Side-chain swaps in an antibody Fv directed at a VapB-type antitoxin

A glutamine in a loop between helices is the most distinctive residue of this site on the target, a VapB-type antitoxin from Thermoprotei. The binder is an antibody Fv with a heavy and a light chain. None of these designs has been made or assayed, and all structures and binding effects are predictions.

Target sequence: MEPIKIKLSTGREVEINDDTVKILNKYVRTQMTLEELAKELGLNGWEEAYDLIKQVPAWIMWYPETIYKRS

Starting design: VH: EVQLVESGGGVVQPGRSLRLSCAASEFTFSDHAMHWVRQAPGKGLEWVALIGYDGSYKYYADSVKGRFTISRDNSKNTLYLQMNSLRAEDTAVYYCARRGRLLGPRPGGLDVWGQGTTVTVSS VL: EIVMTQSPAFMSATPGDKVNISCKASQDLMDILNWYQQKPGEAAIFIIQEASTLQPGISPRFSGSGYGTDFTLTINNIESEDAAYYFCLQDRSNPRTFGGGTKVEIK

Backbone model:
């Protein structure tokens, strides 16, 4: 599948890969803070994390656990 | 209709324990993070605790940390709040609330609330 | 902890009035601020998500605005059924924190 890349307002580019998807899904399902999300993704502060998730499609944010748990 | 029903409130002496339950129906409970919120008589709302959809993430307000434990049993569609070492200032109506999933790039707000269960801590 | 300051604590309104309720945060929230309505003896109702997004089933007389630290809930053409306790909730950081609330009465 074509990889998804998201450019943040800071100029940083984030590639959405299997690891990124797992972390984003954890965020929406556990309600961890945007600061915690930024640390797990290697982003600079909660503001970059918020910028990222506002651009990520909903089907990625809520990706079914059964798909990435299959391995 | 989506419902949350709290139970387990009562009158207890300081230092005692209570366990609150919140029974969920007519939605997929295991898809949602859950919160407890309380309201002291004549006062505003105070956020108490949250738990992630699978129980692996929990967070507590400083006022209850170390004394209260949030938990859930997804097989029974039930949220719990174990309240130990109760104090007079814990007197409140306790609401459970569901975190919505359907709006925006983030989890939604607290979109469904129960009617509450009353906890009174007095000597 | 992010402190939320809500004003006024109490107001009376006449049917047809436009009412503004203020919520101010001690730290930048961008738009991560929600509004709730609680009528006496009832469960709270979610009315506005992320400063300005009206929830399904909520009257379009309700609107929200603000960004950063200053937020406003507006009730246009207020009706007697709008008598309630209104509160904001910041959803940026743990612990989540509520404003002190605004009790609205209708004359």
């Amino acid at each position: 599948m074509e990889p998804i890349k998201i450019k943040l307002s800071t100029g940083r580019e984030v590639e959405i890969n299997d690891d990124t998807v797992k972390i984003l899904n954890k965020y929406v399902r556990t309600q961890m803070t945007l600061e915690e999300l930024a640390k797990e993704l290697g982003l600079n502060g909660w503001e970059e994390a918020y910028d990222l998730i506002k651009q990520v499609p909903a089907w990625i944010m809520w990706y079914p656990e059964t798909i990435y748990k299959r391995s | 209709e989506v419902q949350l029903v709290e139970s387990g409130g009562g009158v207890v002496q300081p230092g005692r324990s209570l366990r609150l339950s919140c029974a969920a129906s007519e939605f997929t409970f295991s898809d949602h993070a859950m919160h407890w919120v309380r309201q002291a008589p004549g006062k505003g709302l105070e956020w108490v605790a949250l738990i992630g959809y699978d129980g692996s993430y929990k967070y507590y307000a400083d006022s209850v940390k170390g004394r209260f434990t949030i938990s859930r049993d997804n097989s029974k569609n039930t949220l719990y709040l174990q309240m130990n070492s109760l104090r007079a200032e814990d007197t409140a109506v306790y609401y459970c609330a569901r975190r919505g999933r359907l709006l925006g790039p983030r989890p939604g707000g607290l979109d469904v609330w129960g009617q509450g269960t009353t906890v009174t801590v007095s000597s | 902890e992010i402190v939320m300051t809500q004003s006024p604590a109490f107001m009376s309104a006449t049917p047809g009035d436009k009412v503004n309720i203020s919520c101010k945060a001690s730290q930048d929230l961008m738009d991560i601020l929600n509004w709730y309505q609680q009528k006496p003896g009832e469960a709270a109702i979610f009315i506005i998500q992320e400063a300005s997004t009206l929830q399904p089933g909520i009257s379009p007389r309700f609107s929200g605005s603000g960004y950063g630290t200053d937020f406003t809930l507006t009730i246009n053409n207020i009706e007697s059924e709008d008598a309630a306790y209104y509160f904001c909730l910041q959803d940026r950081s743990n612990p989540r924190t509520f404003g002190g609330g605004t009790k609205v009465e209708i004359k």

Numbering is sequential along each chain, with no antibody scheme applied. Residues labelled heavy or light belong to the binder, and all others to the target. At the outset, heavy Ala33, Leu50, Tyr57, Arg99 and Pro107 surround the glutamine, Gln31, while light CDR-L1 lies against Trp46 and Tyr50. Each round is compared with the working design, the best one up to that point.

In the first round, heavy Y57F+R106N with light L29E lowers predicted binding. The swaps remove the hydroxyl that heavy Tyr57 offers to Glu36, shorten heavy Arg106, which hydrogen-bonds to Tyr27, and put a charge near Trp46. The lost hydrogen bonds may matter, but the variant has no reliable modelled position to confirm this.

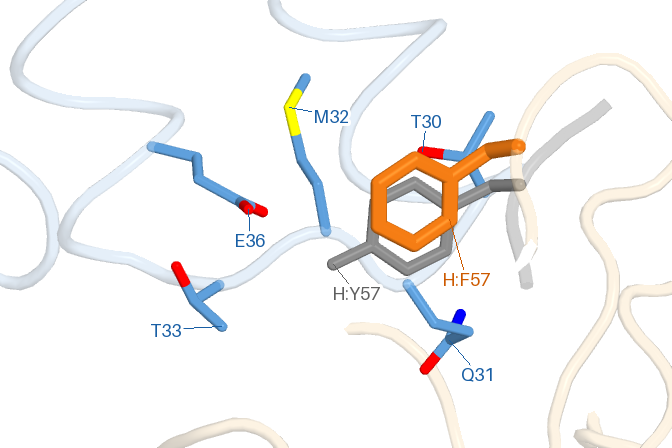
Heavy Y57F near Thr30, Gln31, Met32 and Glu36, with the old side chain gray, the new one orange and target residues blue, as in all the close-ups. In every panel, a dashed line is a polar contact in that particular model; the discussion ignores those that don't recur across predictions.

If heavy L50I+G52Y is made, the Fv is expected to bind worse. Heavy Leu50 rests against Gln31, and heavy Gly52 just grazes Arg29 and Thr30. The new arrangement is uncertain, though a ring in place of glycine could crowd this edge of the site.

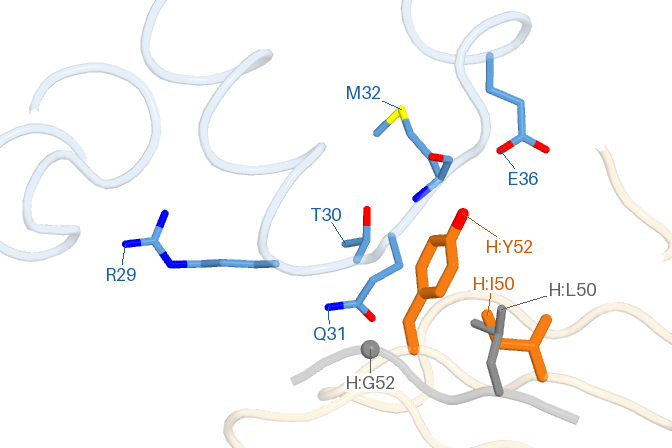
Heavy L50I+G52Y beside Arg29, Thr30 and Gln31.

Heavy A33T+R99G with light M30L is predicted to be strongly unfavorable for binding. Glycine cannot supply the hydrogen bond from heavy Arg99 to Gln31, threonine adds bulk beside that glutamine, and leucine replaces a flexible methionine spanning Trp46, Glu47 and Tyr50. No dependable complex emerges to apportion the loss.

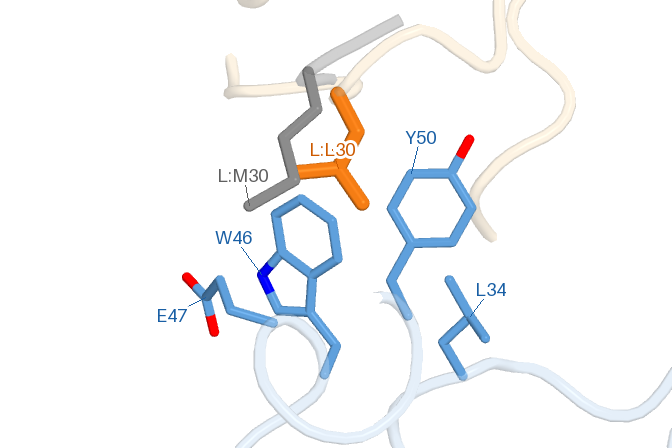
Light M30L, overlaid on the earlier design's pose, near Trp46, Glu47 and Tyr50.

Against the working design, heavy R101T+P107Y is stronger in predicted binding. Heavy Thr101 keeps the contact with Trp62 while removing a positive charge close to Arg29. Heavy Tyr107 covers Tyr27, Val28 and Gln31 as the proline did, and adds a hydrogen bond to the Met32 backbone. Reduced repulsion and the new bond are both plausible contributors, and both swaps are carried forward.

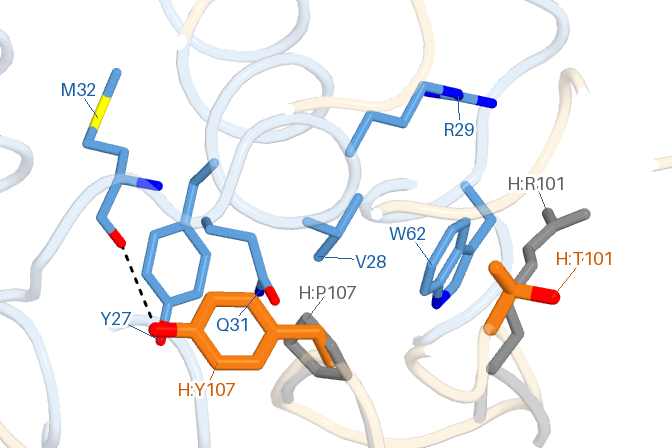
Heavy R101T+P107Y with Tyr27, Val28, Arg29, Gln31, Met32 and Trp62.

Here heavy Y107G with light R92L lowers predicted binding sharply. Glycine strips away the ring just introduced, and leucine cannot form the salt bridge between light Arg92 and Glu35. The variant cannot be placed with confidence, so either loss could be responsible.

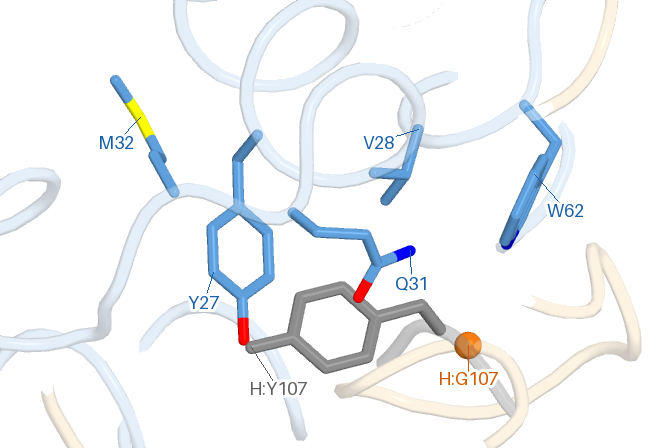
Heavy Y107G near Tyr27, Val28, Gln31 and Met32.

With heavy Y53R and light I32L, the Fv is expected to bind far worse. Heavy Tyr53 lies against Arg29 and Thr30 and hydrogen-bonds to Glu65, while light Ile32 touches Tyr50. An arginine next to Arg29 might be repelled, although no trustworthy structure supports that reading.

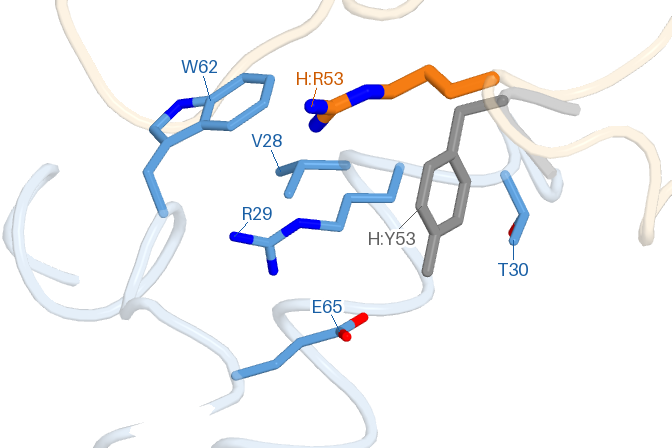
Heavy Y53R near Arg29, Thr30 and Glu65.

Heavy Y53A+L103A is favorable for predicted binding. Heavy Ala53 gives up the ring's contacts, including those with Glu65, but retains the backbone-to-backbone hydrogen bond with Arg29. Heavy Leu103 only brushed Ala58 and Trp62, and the alanine still brushes Trp62. These contacts do not explain the gain. Both swaps enter the working design.

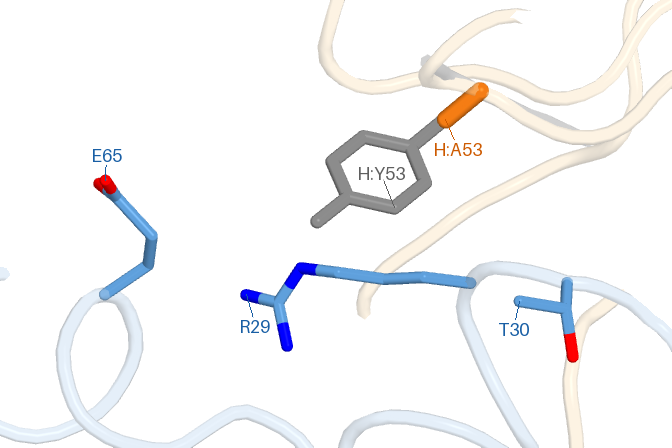
Heavy Y53A beside Arg29, Thr30 and Glu65.

Relative to that design, heavy Y57G+L102I with light E50R is much weaker in predicted binding. The swaps delete the ring lying on Thr30 and Met32, reshape a side chain against Trp62, and reverse a charge at the fringe of Tyr50. With the binding geometry unresolved, the cause remains open.

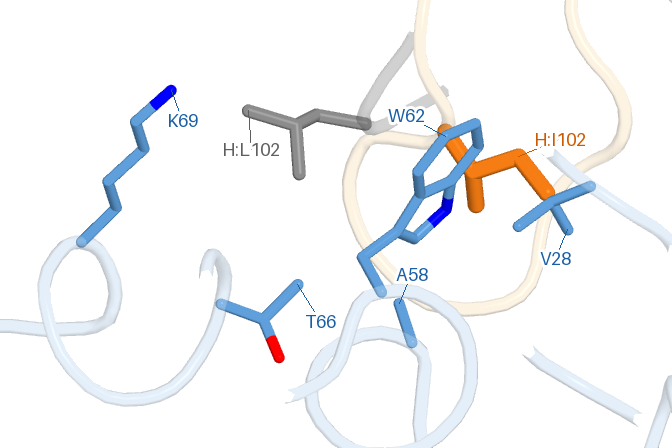
Heavy L102I, overlaid on the earlier design's pose, near Val28, Ala58 and Trp62.

Here heavy H35Q+A53Y with light D28E raises predicted binding greatly. Heavy Gln35 hydrogen-bonds to Gln31, as the histidine did. The restored heavy Tyr53 again covers Arg29 and Thr30, and the longer light Glu28 makes fuller contact with Trp46. In addition, the backbones of heavy Met34 and Ile51 now hydrogen-bond to Gln31, and light Arg96 bonds to that residue's backbone. An amide can both donate and accept hydrogen bonds, so this fuller set of partners may account for the gain, though no swap is isolated. All three are kept.

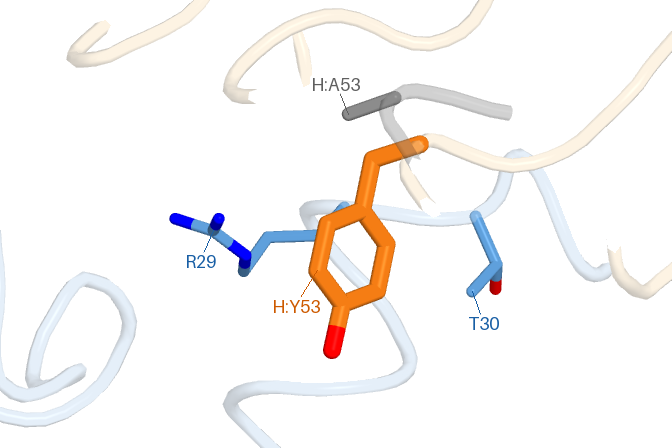
Heavy A53Y next to Arg29 and Thr30.

If heavy Y57V+G100L is introduced, the Fv should bind worse, according to the prediction. Heavy Val57 still reaches Thr30 but loses Met32, and heavy Leu100 only skims Trp62, as the glycine did. Renewed interactions of heavy Tyr53 with Glu65 and light Arg92 with Glu35 apparently fail to compensate.

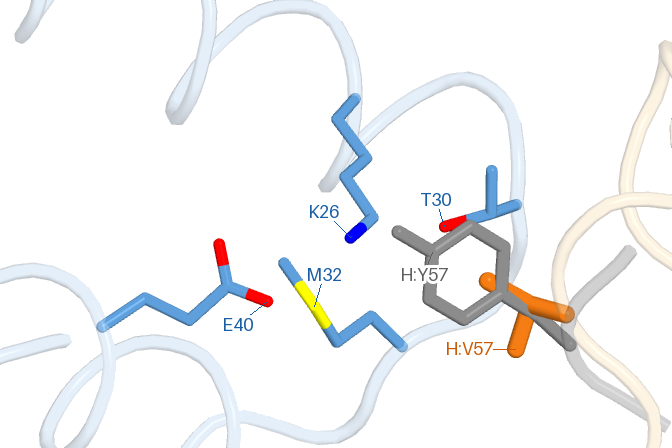
Heavy Y57V near Thr30 and Met32.

Light I32V+R96P is highly unfavorable for computed binding. Light Val32 preserves the contact with Tyr50, but proline cannot replace the hydrogen bond from light Arg96 to the Gln31 backbone. The bonds from heavy Met34 and Ile51 to Gln31 also vanish, suggesting that the glutamine's partners depend on one another.

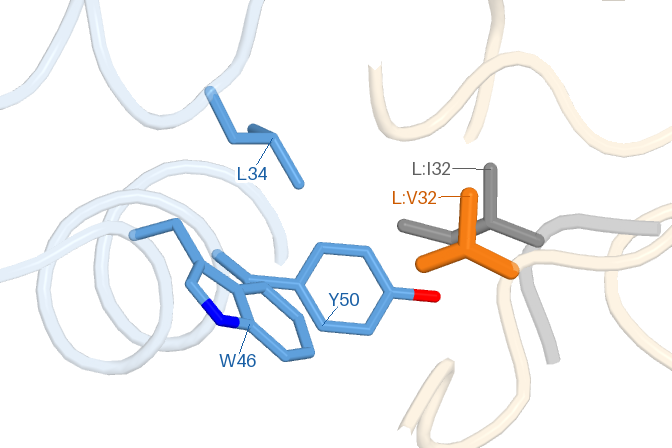
Light I32V near Leu34, Trp46 and Tyr50.

Compared with the working design, heavy S30Y+L102V is roughly equivalent in predicted binding. Heavy Tyr30 hydrogen-bonds to Glu65 where the serine had no lasting contact, while the shorter heavy Val102 falls away from Trp62. The effects may cancel, or both may be minor. Neither swap is adopted.

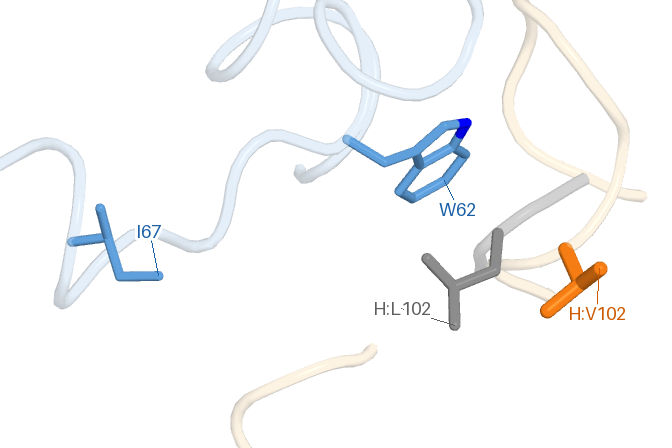
Heavy L102V near Trp62 and Ile67.

Here heavy R106Y with light M30V lowers predicted binding. Heavy Tyr106 still touches Tyr27 and Ile53 and gains a hydrogen bond to Lys54, but loses the arginine's bond to Tyr27 and its contact with Tyr50. Light Val30 keeps Trp46 and Tyr50 but no longer reaches Glu47. Long, flexible side chains may fit this helical face better.

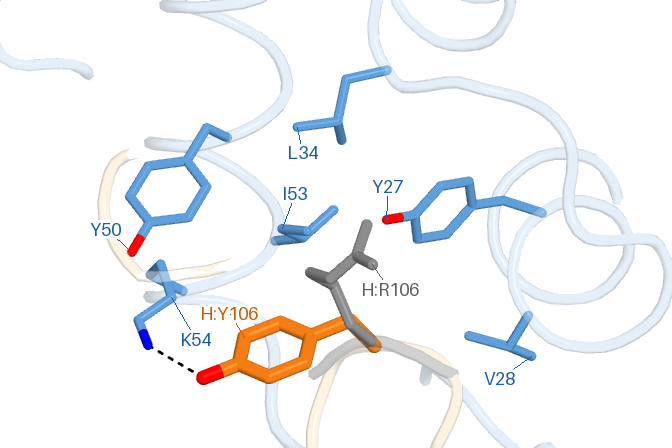
Heavy R106Y among Tyr27, Tyr50, Ile53 and Lys54.

Given heavy Y57D+A103S and light N94G, the Fv is expected to bind much worse. Heavy Asp57 retains Thr30 but loses Met32, whose nonpolar side chain is a poor match for a carboxylate. Heavy Ser103 drifts from Trp62, and light position 94 stays marginal to Thr33. The bonds from heavy Met34 and Ile51 to Gln31 disappear again, which may explain the size of the drop.

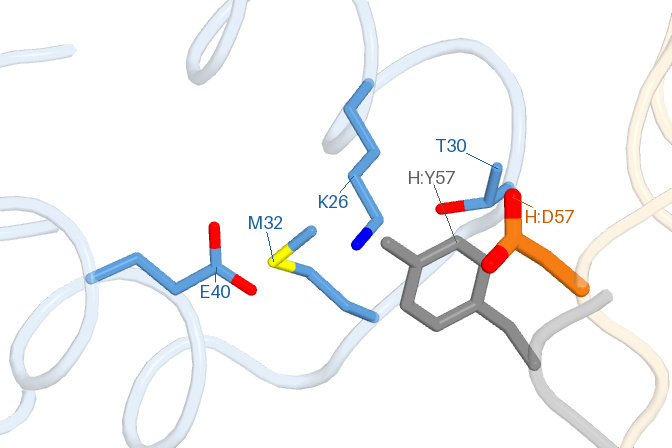
Heavy Y57D near Lys26, Thr30, Met32 and Glu40.

Heavy A33N+L50H is predicted to be very unfavorable for binding. Heavy Asn33 leaves Gln31 to touch Thr30 and hydrogen-bond to the Arg29 backbone, while heavy His50 bonds to Gln31 and the Thr30 backbone. However, the backbone bonds from heavy Met34 and Ile51 to Gln31, and from heavy Tyr53 to Arg29, are lost. The new polar groups seem to displace a better arrangement.

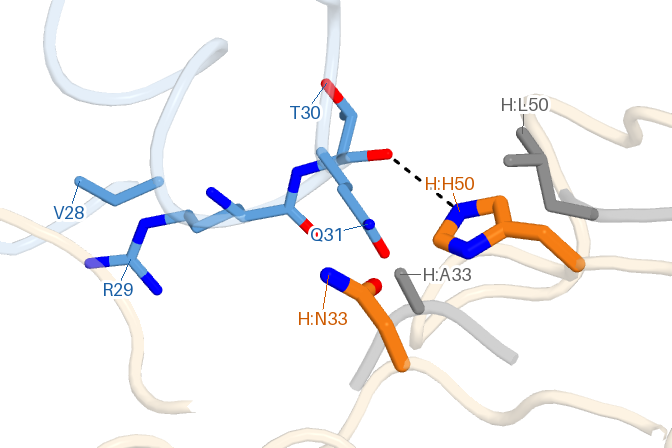
Heavy A33N+L50H beside Arg29, Thr30 and Gln31.

The best design overall is the one from the ninth round, carrying heavy H35Q+R101T+L103A+P107Y and light D28E. Its modelled interface is confident, and it is predicted to bind far better than the starting design.

Final design: VH: EVQLVESGGGVVQPGRSLRLSCAASEFTFSDHAMQWVRQAPGKGLEWVALIGYDGSYKYYADSVKGRFTISRDNSKNTLYLQMNSLRAEDTAVYYCARRGTLAGPRYGGLDVWGQGTTVTVSS VL: EIVMTQSPAFMSATPGDKVNISCKASQELMDILNWYQQKPGEAAIFIIQEASTLQPGISPRFSGSGYGTDFTLTINNIESEDAAYYFCLQDRSNPRTFGGGTKVEIK

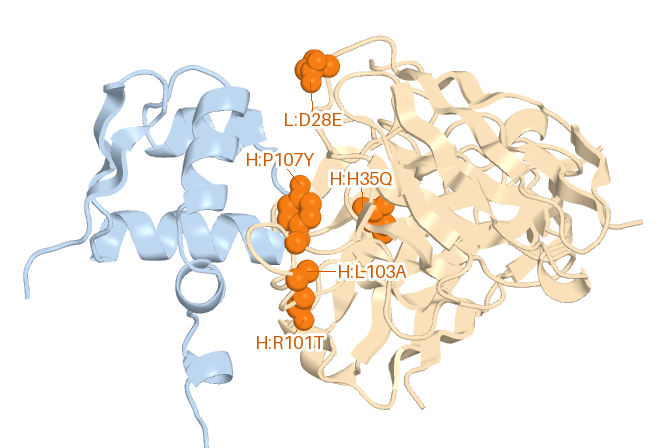
The whole final complex, with the target pale blue, the binder pale orange and side chains that differ from the start as orange spheres.

The predictions favor a binder built around Gln31. Heavy Gln35 and Arg99, light Arg96 and the backbones of heavy Met34 and Ile51 supply its hydrogen bonds, while small heavy Ala33 and nonpolar heavy Leu50 line the pocket. Around it, they favor tyrosines at heavy 107, against Tyr27, Val28 and the Met32 backbone, and at heavy 57, across Thr30 and Met32. Heavy 53 keeps a backbone bond to Arg29 with either tyrosine or alanine. Heavy Thr101 offers an uncharged contact to Trp62, and the long side chains of heavy Arg106 and light Glu28 and Met30 cover the face formed by Tyr27, Trp46 and Tyr50.

Because every round combines swaps, these preferences are inferences. The predictions argue against positive charge near Arg29, extra bulk or polarity at heavy 33 and 50, and removal of the arginines that hold Gln31. They also argue against trading the bonds around that glutamine for outlying ones to Glu35 or Glu65, which recur in designs predicted to bind worse.